Stepwise edits to a minibinder against the flagellar assembly factor FliW

The target is the flagellar assembly factor FliW from Caproiciproducens.

Target sequence: MDNQIENQTSKQNIIHFDEGIPGFEDIKDYLLYHEDDDGVIWNLQAANSEIPSFVVIDPYPIVSNYSPELTPDDLRYFGETDTNNLCVLVVAVIKPNLKDSVINLKAPIIIDVNTKKAKQIILENSDYPIRYKLFQDQEDKE

Starting minibinder sequence: QRIFNAAGIKKLLKEMREILEEILDLVDTGRMTREALRARRRRFRELYDFVKENSDEFAEDADKLYYKPKLLAQIIRRNGLIRNQ

Folding the sequences together gives this model.
Amino acid sequence: MDNQIENQTSKQNIIHFDEGIPGFEDIKDYLLYHEDDDGVIWNLQAANSEIPSFVVIDPYPIVSNYSPELTPDDLRYFGETDTNNLCVLVVAVIKPNLKDSVINLKAPIIIDVNTKKAKQIILENSDYPIRYKLFQDQEDKE
Amino acid sequence: QRIFNAAGIKKLLKEMREILEEILDLVDTGRMTREALRARRRRFRELYDFVKENSDEFAEDADKLYYKPKLLAQIIRRNGLIRNQ
């Protein structure tokens, strides 16, 4: 997991969504930061308003085979960027009963760490769930 | 005490998962304290380090669990779920 994007004290942490985020298309600039020094949970916060604010996390340590595939149009949006420069985050919904907390694996947020451009992409051809249980007991009997 | 066979290491991985369930149960029942969380995170780390040092076969399985106590601790802190002692 690459946590080198955040810096809560600097405007260099502004992430730009050219098309905004679905449901908030008018808001283009977000701050990406974490609340703790060893942060695993990030906030993606509208830069100039209190709303919207998203809790986002790195899905790869949690879903070992997660393999979001970008369409040619999505890849074109990021230009000829080396895919190693793309950071993947997913929106989390933390529930009062923590066992019910979920992450949206179907609509990852892709961030180019060099240009700070980002887009939320819907994986329409995938079976990834919108509500994947974050703390589901994974009994690996075999 | 060292456990080198696969069954012994799987038992340690099972204990790591049980610690995660204990953390969730303490939160769900309103009984999580700072000390209870710290003790469970410490024990989890000891098991993680042991598996990583003693089993190449199961190192990745331990790595898949590594982030979960950190994630839980951050959620607990963010949402004020520590009971005052």

Every structure and binding outcome described here comes from computational prediction, and none has been measured.

Step 1 changes Asp28, in the binder's first helix, to His, and predicted affinity is higher. The starting design cannot be placed reliably on the target, whereas the edited one has a defined position, with His28 resting against target Asn97. The imidazole ring may offer this polar loop residue a better surface than a short, charged carboxylate does. The His28 variant becomes the best design so far.

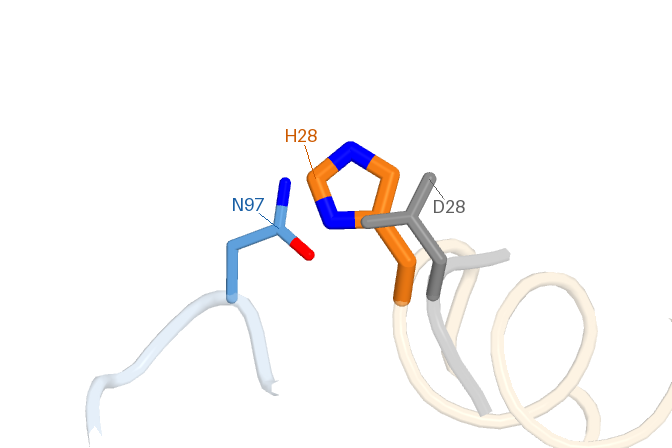
Binder Asp28 to His beside target Asn97, with the old side chain in gray, the new one in orange and target residues in blue. These views use one predicted model apiece and draw its polar contacts as dashes; the description keeps to bonds found in a majority of the models.

Step 2 combines Lys64 to Asp with Arg77 to Gln, both in the binder's third helix, and is strongly disfavored by the calculation. Before the edits, Lys64 only grazes target Pro61 and Ser64, and Arg77 forms a salt bridge with target Asp36. Afterward, the model finds no dependable arrangement of the complex. Removing two positive charges and adding a negative one plausibly suits this acidic target poorly, but the effects of the edits cannot be separated. Both are discarded.

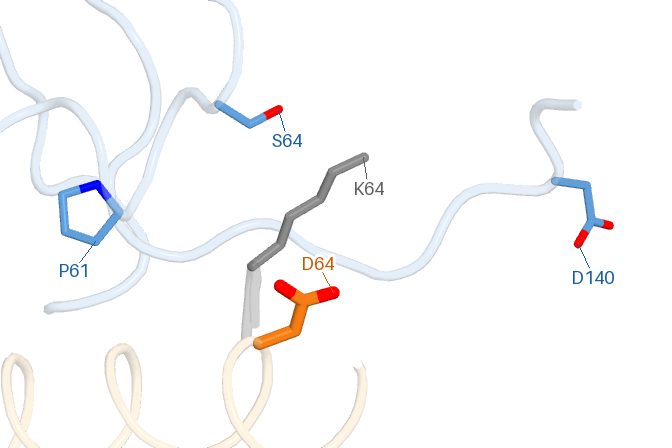
Binder Lys64 to Asp, with target Pro61, Ser64 and Asp140.

Step 3 changes Lys64 to Arg and is expected to reduce affinity. Arginine keeps the positive charge and, like lysine, makes only glancing contact with target Pro61 and Ser64. The contacts do not explain the decline, and Lys64 stays.

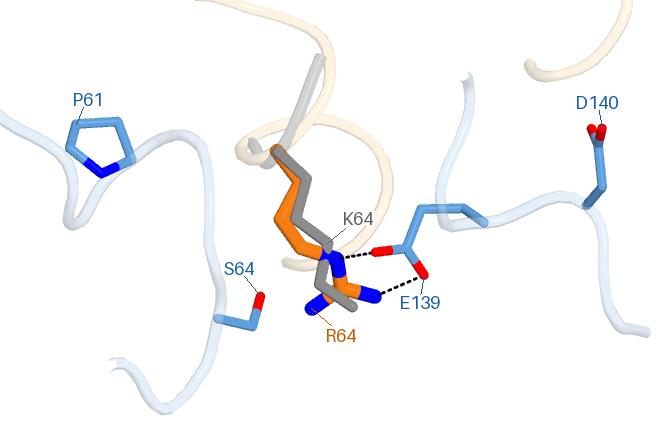
Binder Lys64 to Arg, with target Pro61, Ser64, Glu139 and Asp140.

In step 4, Gln74 to Ala in the third helix is favored by the calculation. Gln74 lies against target Val40 and Ile41 and hydrogen bonds to their backbone. Alanine gives up those bonds and sits against target Asp36 and Ile41. Elsewhere, binder Arg41 gains a salt bridge with target Asp38, while Arg77 loses its bridge with target Asp36. A small side chain may let the helix settle more comfortably against this target loop, outweighing the lost polar contacts. Ala74 is carried forward.

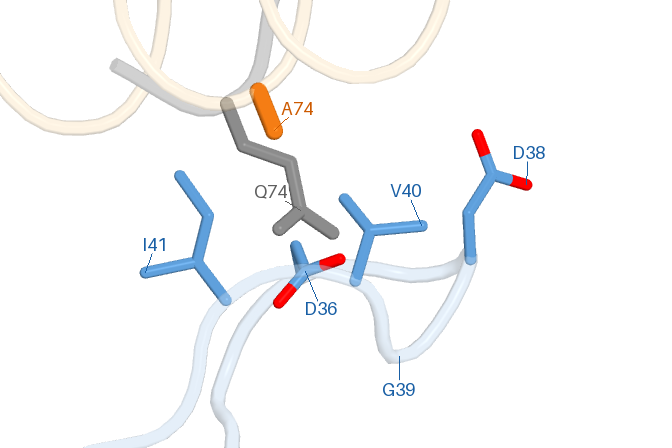
Binder Gln74 to Ala, with target Asp36, Asp38, Gly39, Val40 and Ile41.

Step 5 pairs Arg17 to Tyr with Leu24 to Trp in the first helix, and predicted affinity is much lower. Arg17 has no persistent partner on the target, but Leu24 nestles against target Leu98, Lys99 and Phe135. With both edits, the binder no longer docks convincingly. Tryptophan may be too bulky for the space that leucine fills, although a contribution from Tyr17 cannot be excluded. Neither edit is kept.

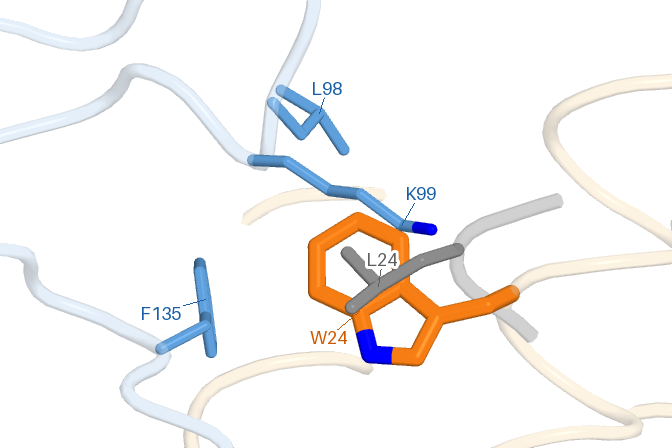
Binder Leu24 to Trp, with target Leu98, Lys99 and Phe135.

Step 6 introduces Glu21 to Asn in the first helix and Lys70 to Trp in the third, a pair that the calculation disfavors. Glu21 forms a salt bridge with target Lys99, though it also lies near the like charge of target Asp137; Asn21 makes no lasting contact. Lys70 lies against target Asp38, whereas Trp70 leans on target Val40, and binder Arg77 picks up a salt bridge with Asp38. Either edit could be responsible, since each removes a charge from beside an oppositely charged target residue. The best design so far is unchanged.

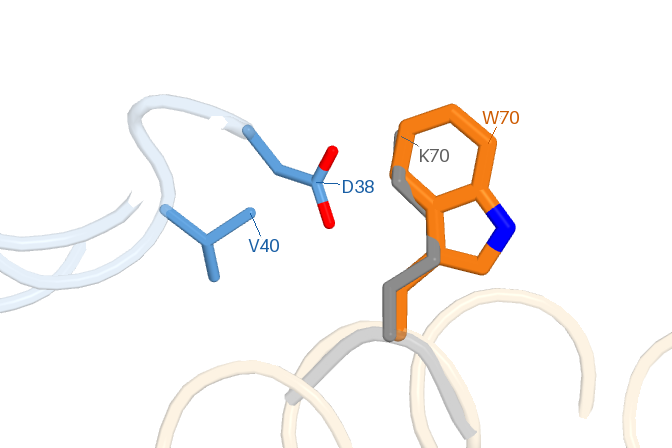
Binder Lys70 to Trp, with target Asp38 and Val40.

In step 7, Tyr67 to Phe in the third helix leaves predicted affinity about the same. Both rings sit against target Val40, Pro61 and Ile62. Binder Leu71 gains contact with target Val40, and Glu21 is no longer close to target Asp137. The result suggests that the aromatic ring does the work on this nonpolar patch and that the hydroxyl adds little. With no clear gain, Tyr67 remains.

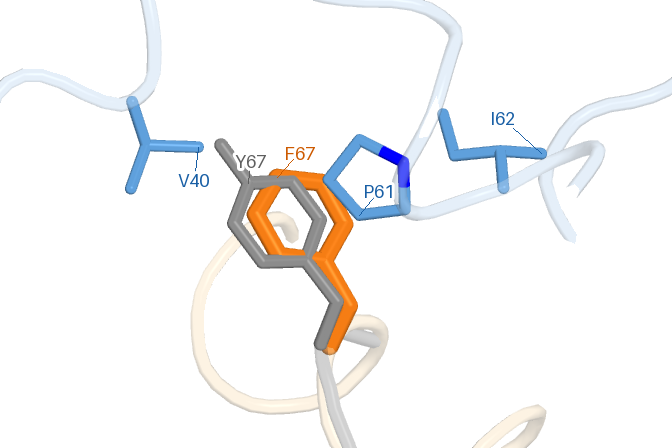
Binder Tyr67 to Phe, with target Val40, Pro61 and Ile62.

Step 8, Leu24 to Glu, is expected to reduce affinity sharply. Glutamate still touches target Lys99 but loses leucine's contacts with target Leu98 and Phe135, and His28 comes away from target Asn97. New contacts from binder Leu71 to target Val40 and from Arg77 to target Asp36 do not compensate. Because this edit is made alone, it points directly to position 24, which appears to need a hydrophobic side chain despite the positive charge nearby. Leu24 is retained.

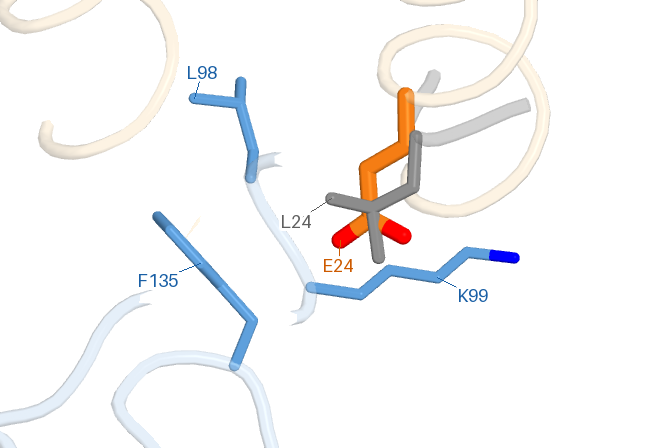
Binder Leu24 to Glu, with target Leu98, Lys99 and Phe135.

Step 9 changes Leu81, in a loop near the binder's C terminus, to Met, and the calculation is essentially indifferent. Both residues contact target Leu98. They are nonpolar and similar in size, which probably makes them interchangeable here. The design keeps Leu81.

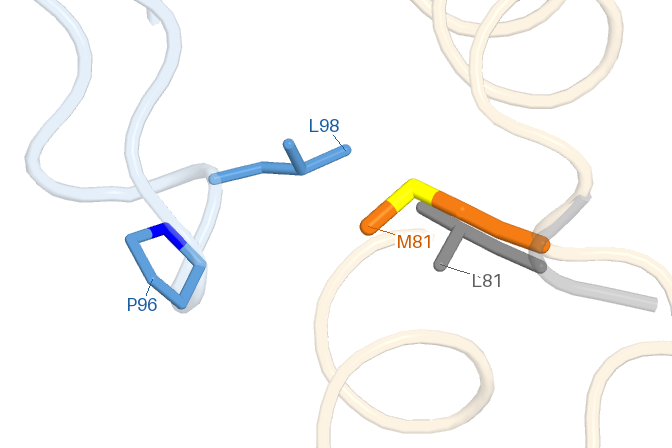
Binder Leu81 to Met, with target Pro96 and Leu98.

Step 10 makes two edits in the third helix, Lys70 to Arg and Arg78 to Phe, and predicted affinity is lower. The binder adopts a different position on the target. Where Lys70 rests on target Asp38, Arg70 hydrogen bonds to the backbone of target Glu35, touches Asp36 and forms a salt bridge with Asp37. Meanwhile, the hydrogen bond from Arg78 to target Asn43, a strand residue, disappears, and Phe78 finds no stable partner. Losing that bond may release the binder, or Arg70 may draw it aside. Both edits are dropped.

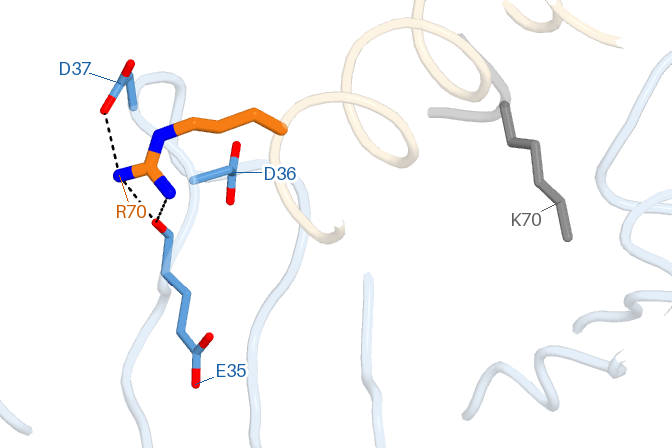
Binder Lys70 to Arg, with the old binder superimposed on the new placement, beside target Glu35, Asp36 and Asp37.

In step 11, Lys68 to Leu in the third helix is heavily disfavored by the calculation. Lys68 merely brushes target Leu134, Phe135, Gln136 and Gln138, yet with leucine the model cannot settle on a binding arrangement. Such light contacts do not account for so large an effect. One possibility is that the lysine's charge complements the target's acidic C-terminal tail from a distance. Lys68 stays.

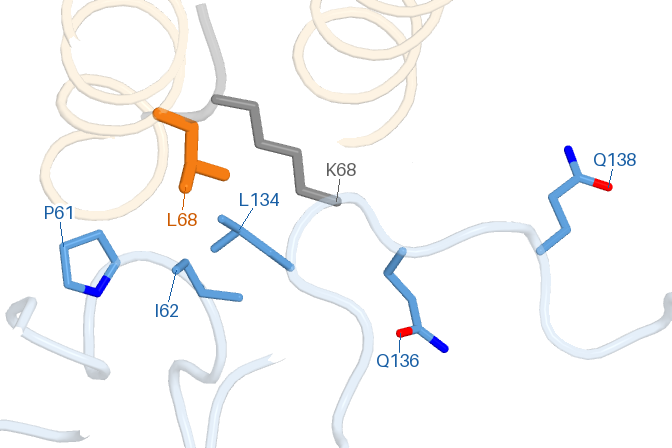
Binder Lys68 to Leu, with target Pro61, Ile62, Leu134, Gln136 and Gln138.

Step 12 combines Asp61 to Glu in the third helix with Ile82 to Leu in the C-terminal loop, and is expected to enhance affinity. Neither position contacts the target consistently before or after, so the contacts offer no explanation. Glutamate generally suits a helix better than aspartate does, which could help the binder's own fold, but neither edit is tested alone. Both enter the best design so far.

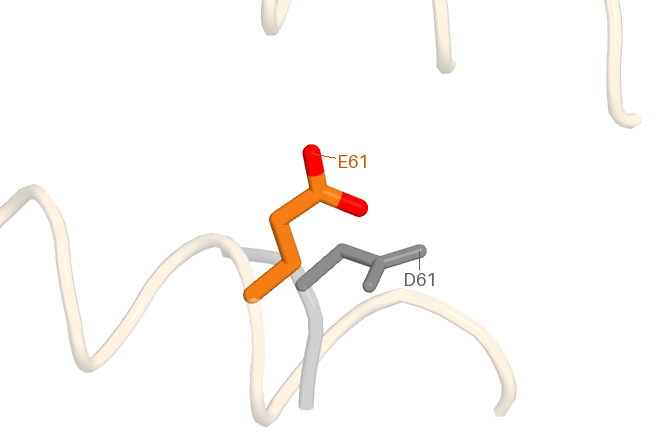
Binder Asp61 to Glu, with no target residue near enough to be drawn.

Step 13 pairs Lys64 to Arg with Leu71 to Ile in the third helix, and predicted affinity rises. In place of lysine's faint contacts, Arg64 forms a hydrogen bond with target Ser64. Ile71 keeps leucine's contacts with target Leu134 and Phe135 but trades Ile41 and Ile57 for Val40 and Ile62. Binder Ile75 loses contact with target Ile41, as Leu81 does with target Leu98. Arg64 alone is disfavored in step 3, so the gain may come from the differently branched Ile71, from the combination, or from a background that has since changed. Both edits are carried forward.

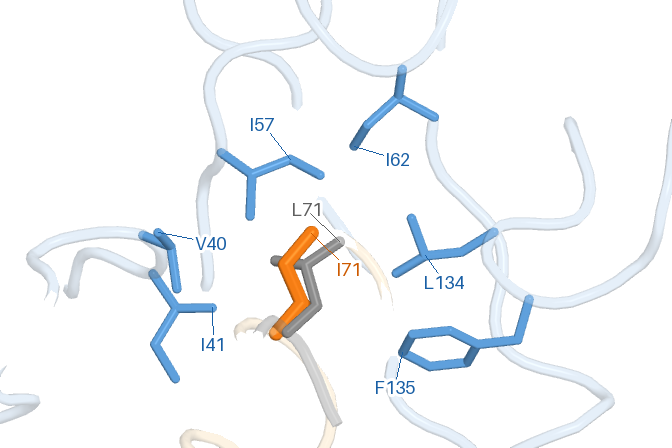
Binder Leu71 to Ile, with target Val40, Ile41, Ile57, Ile62, Leu134 and Phe135.

Step 14 changes Asn5 to Thr in the binder's N-terminal loop and Pro69 to Phe in the third helix, and the calculation favors the result. Neither position has a regular target contact in either form, but the interface shifts elsewhere. Binder Asp25 gains a salt bridge with target Lys99, Glu60 gains a hydrogen bond with target Ser64, and Arg64 now lies against target Ile62, which Ile71 no longer touches. Proline lacks the backbone NH needed for helical hydrogen bonding, so replacing it may regularize the helix, although its share of the gain is not isolated. Both edits are kept.

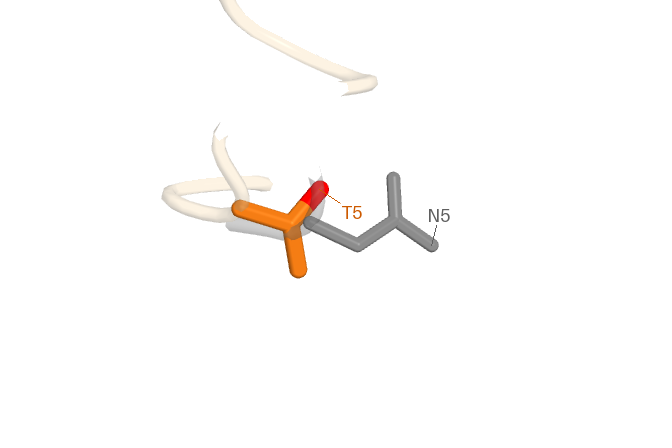
Binder Asn5 to Thr, with no target residue within drawing range.

Step 15, Ala74 to Asp together with Ile75 to Thr in the third helix, is expected to reduce affinity. Asp74 still touches target Ile41 and hydrogen bonds to the backbone of Val40, but brings a negative charge close to target Asp36. Ile75 at this stage contacts target Ile41, Ile94, Leu98 and Phe135, of which the smaller, polar threonine retains only Leu98. Binder Arg77 regains its salt bridge with target Asp36 and Arg78 meets target Ile41, while Lys70 leaves target Asp38. Charge repulsion and lost hydrophobic contact are both plausible causes, and neither edit is adopted.

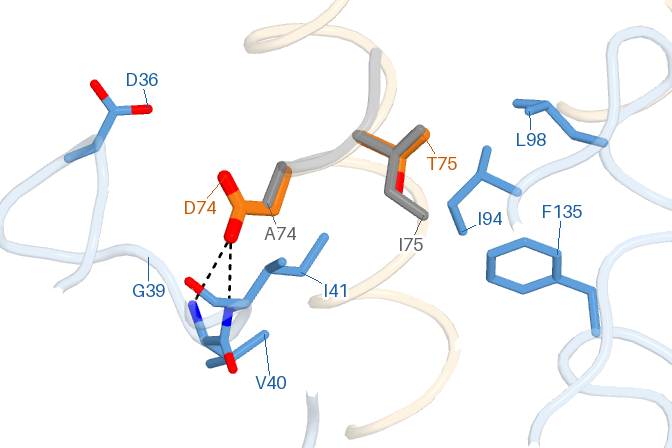
Binder Ala74 to Asp and Ile75 to Thr, with target Asp36, Gly39, Val40, Ile41, Ile94, Leu98 and Phe135.

In step 16, Lys11 to Ala and Thr29 to Ala, both in the first helix, leave predicted affinity essentially unchanged. Neither position engages the target steadily before or after the edits, which is consistent with the neutral outcome. The edits are not carried forward.

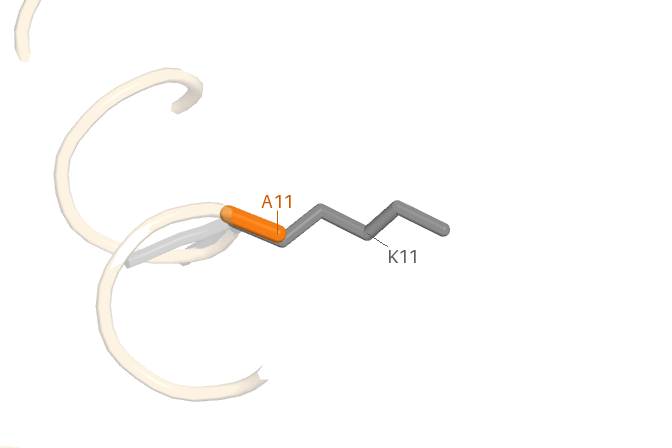
Binder Lys11 to Ala, with no target residue close enough to show.

The best design overall is the one from step 14, which carries Asn5 to Thr, Asp28 to His, Asp61 to Glu, Lys64 to Arg, Pro69 to Phe, Leu71 to Ile, Gln74 to Ala and Ile82 to Leu. The calculation favors it by a wide margin over the starting design and models its interface with confidence.

Final minibinder sequence: QRIFTAAGIKKLLKEMREILEEILDLVHTGRMTREALRARRRRFRELYDFVKENSDEFAEEADRLYYKFKILAAIIRRNGLLRNQ

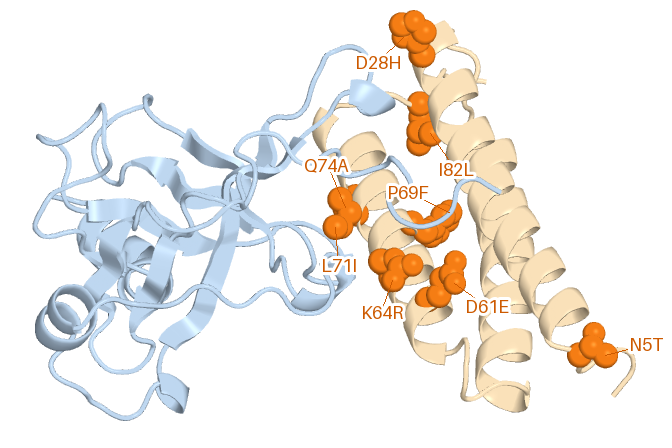
The whole final complex, with the target in pale blue, the binder in pale orange and the side chains that differ from the start as orange spheres.

Against FliW, the predictions favor a hydrophobic center presented by the binder's first and third helices. Leu24 covers target Leu98, Lys99 and Phe135, while Ile71, Leu72 and Ile75 converge on the same phenylalanine and between them reach target Val40, Ile41, Ile94, Leu98 and Leu134. Medium-sized aliphatic side chains suit these positions. Position 67 accepts either Tyr or Phe against target Val40, Pro61 and Ile62, and position 81 either Leu or Met against target Leu98. At position 74, small, neutral alanine fares best of the residues tried beside target Asp36 and Ile41.

Around that center, the favored design places His28 against target Asn97, Asp25 in a salt bridge with target Lys99, and Glu60 in a hydrogen bond with target Ser64. Basic residues line the third helix: Lys70 lies by target Asp38, Arg78 hydrogen bonds to target Asn43, and Arg64, whose benefit depends on context, forms a salt bridge with target Glu139. Lys68 is worth keeping despite its slight contact.

The predictions argue most directly against a charged residue at position 24 and a leucine at position 68. With less certainty, because these edits come in pairs, they argue against a bulky residue at 24, a polar one at 75, an acid at 64 or 74, and a helix-breaking proline at 69. Like charges are not always prohibitive, since binder Glu61 ends up near target Asp137 and Asp140. Nor do added hydrogen bonds or salt bridges ensure higher predicted affinity, particularly when hydrophobic contact is lost along the way.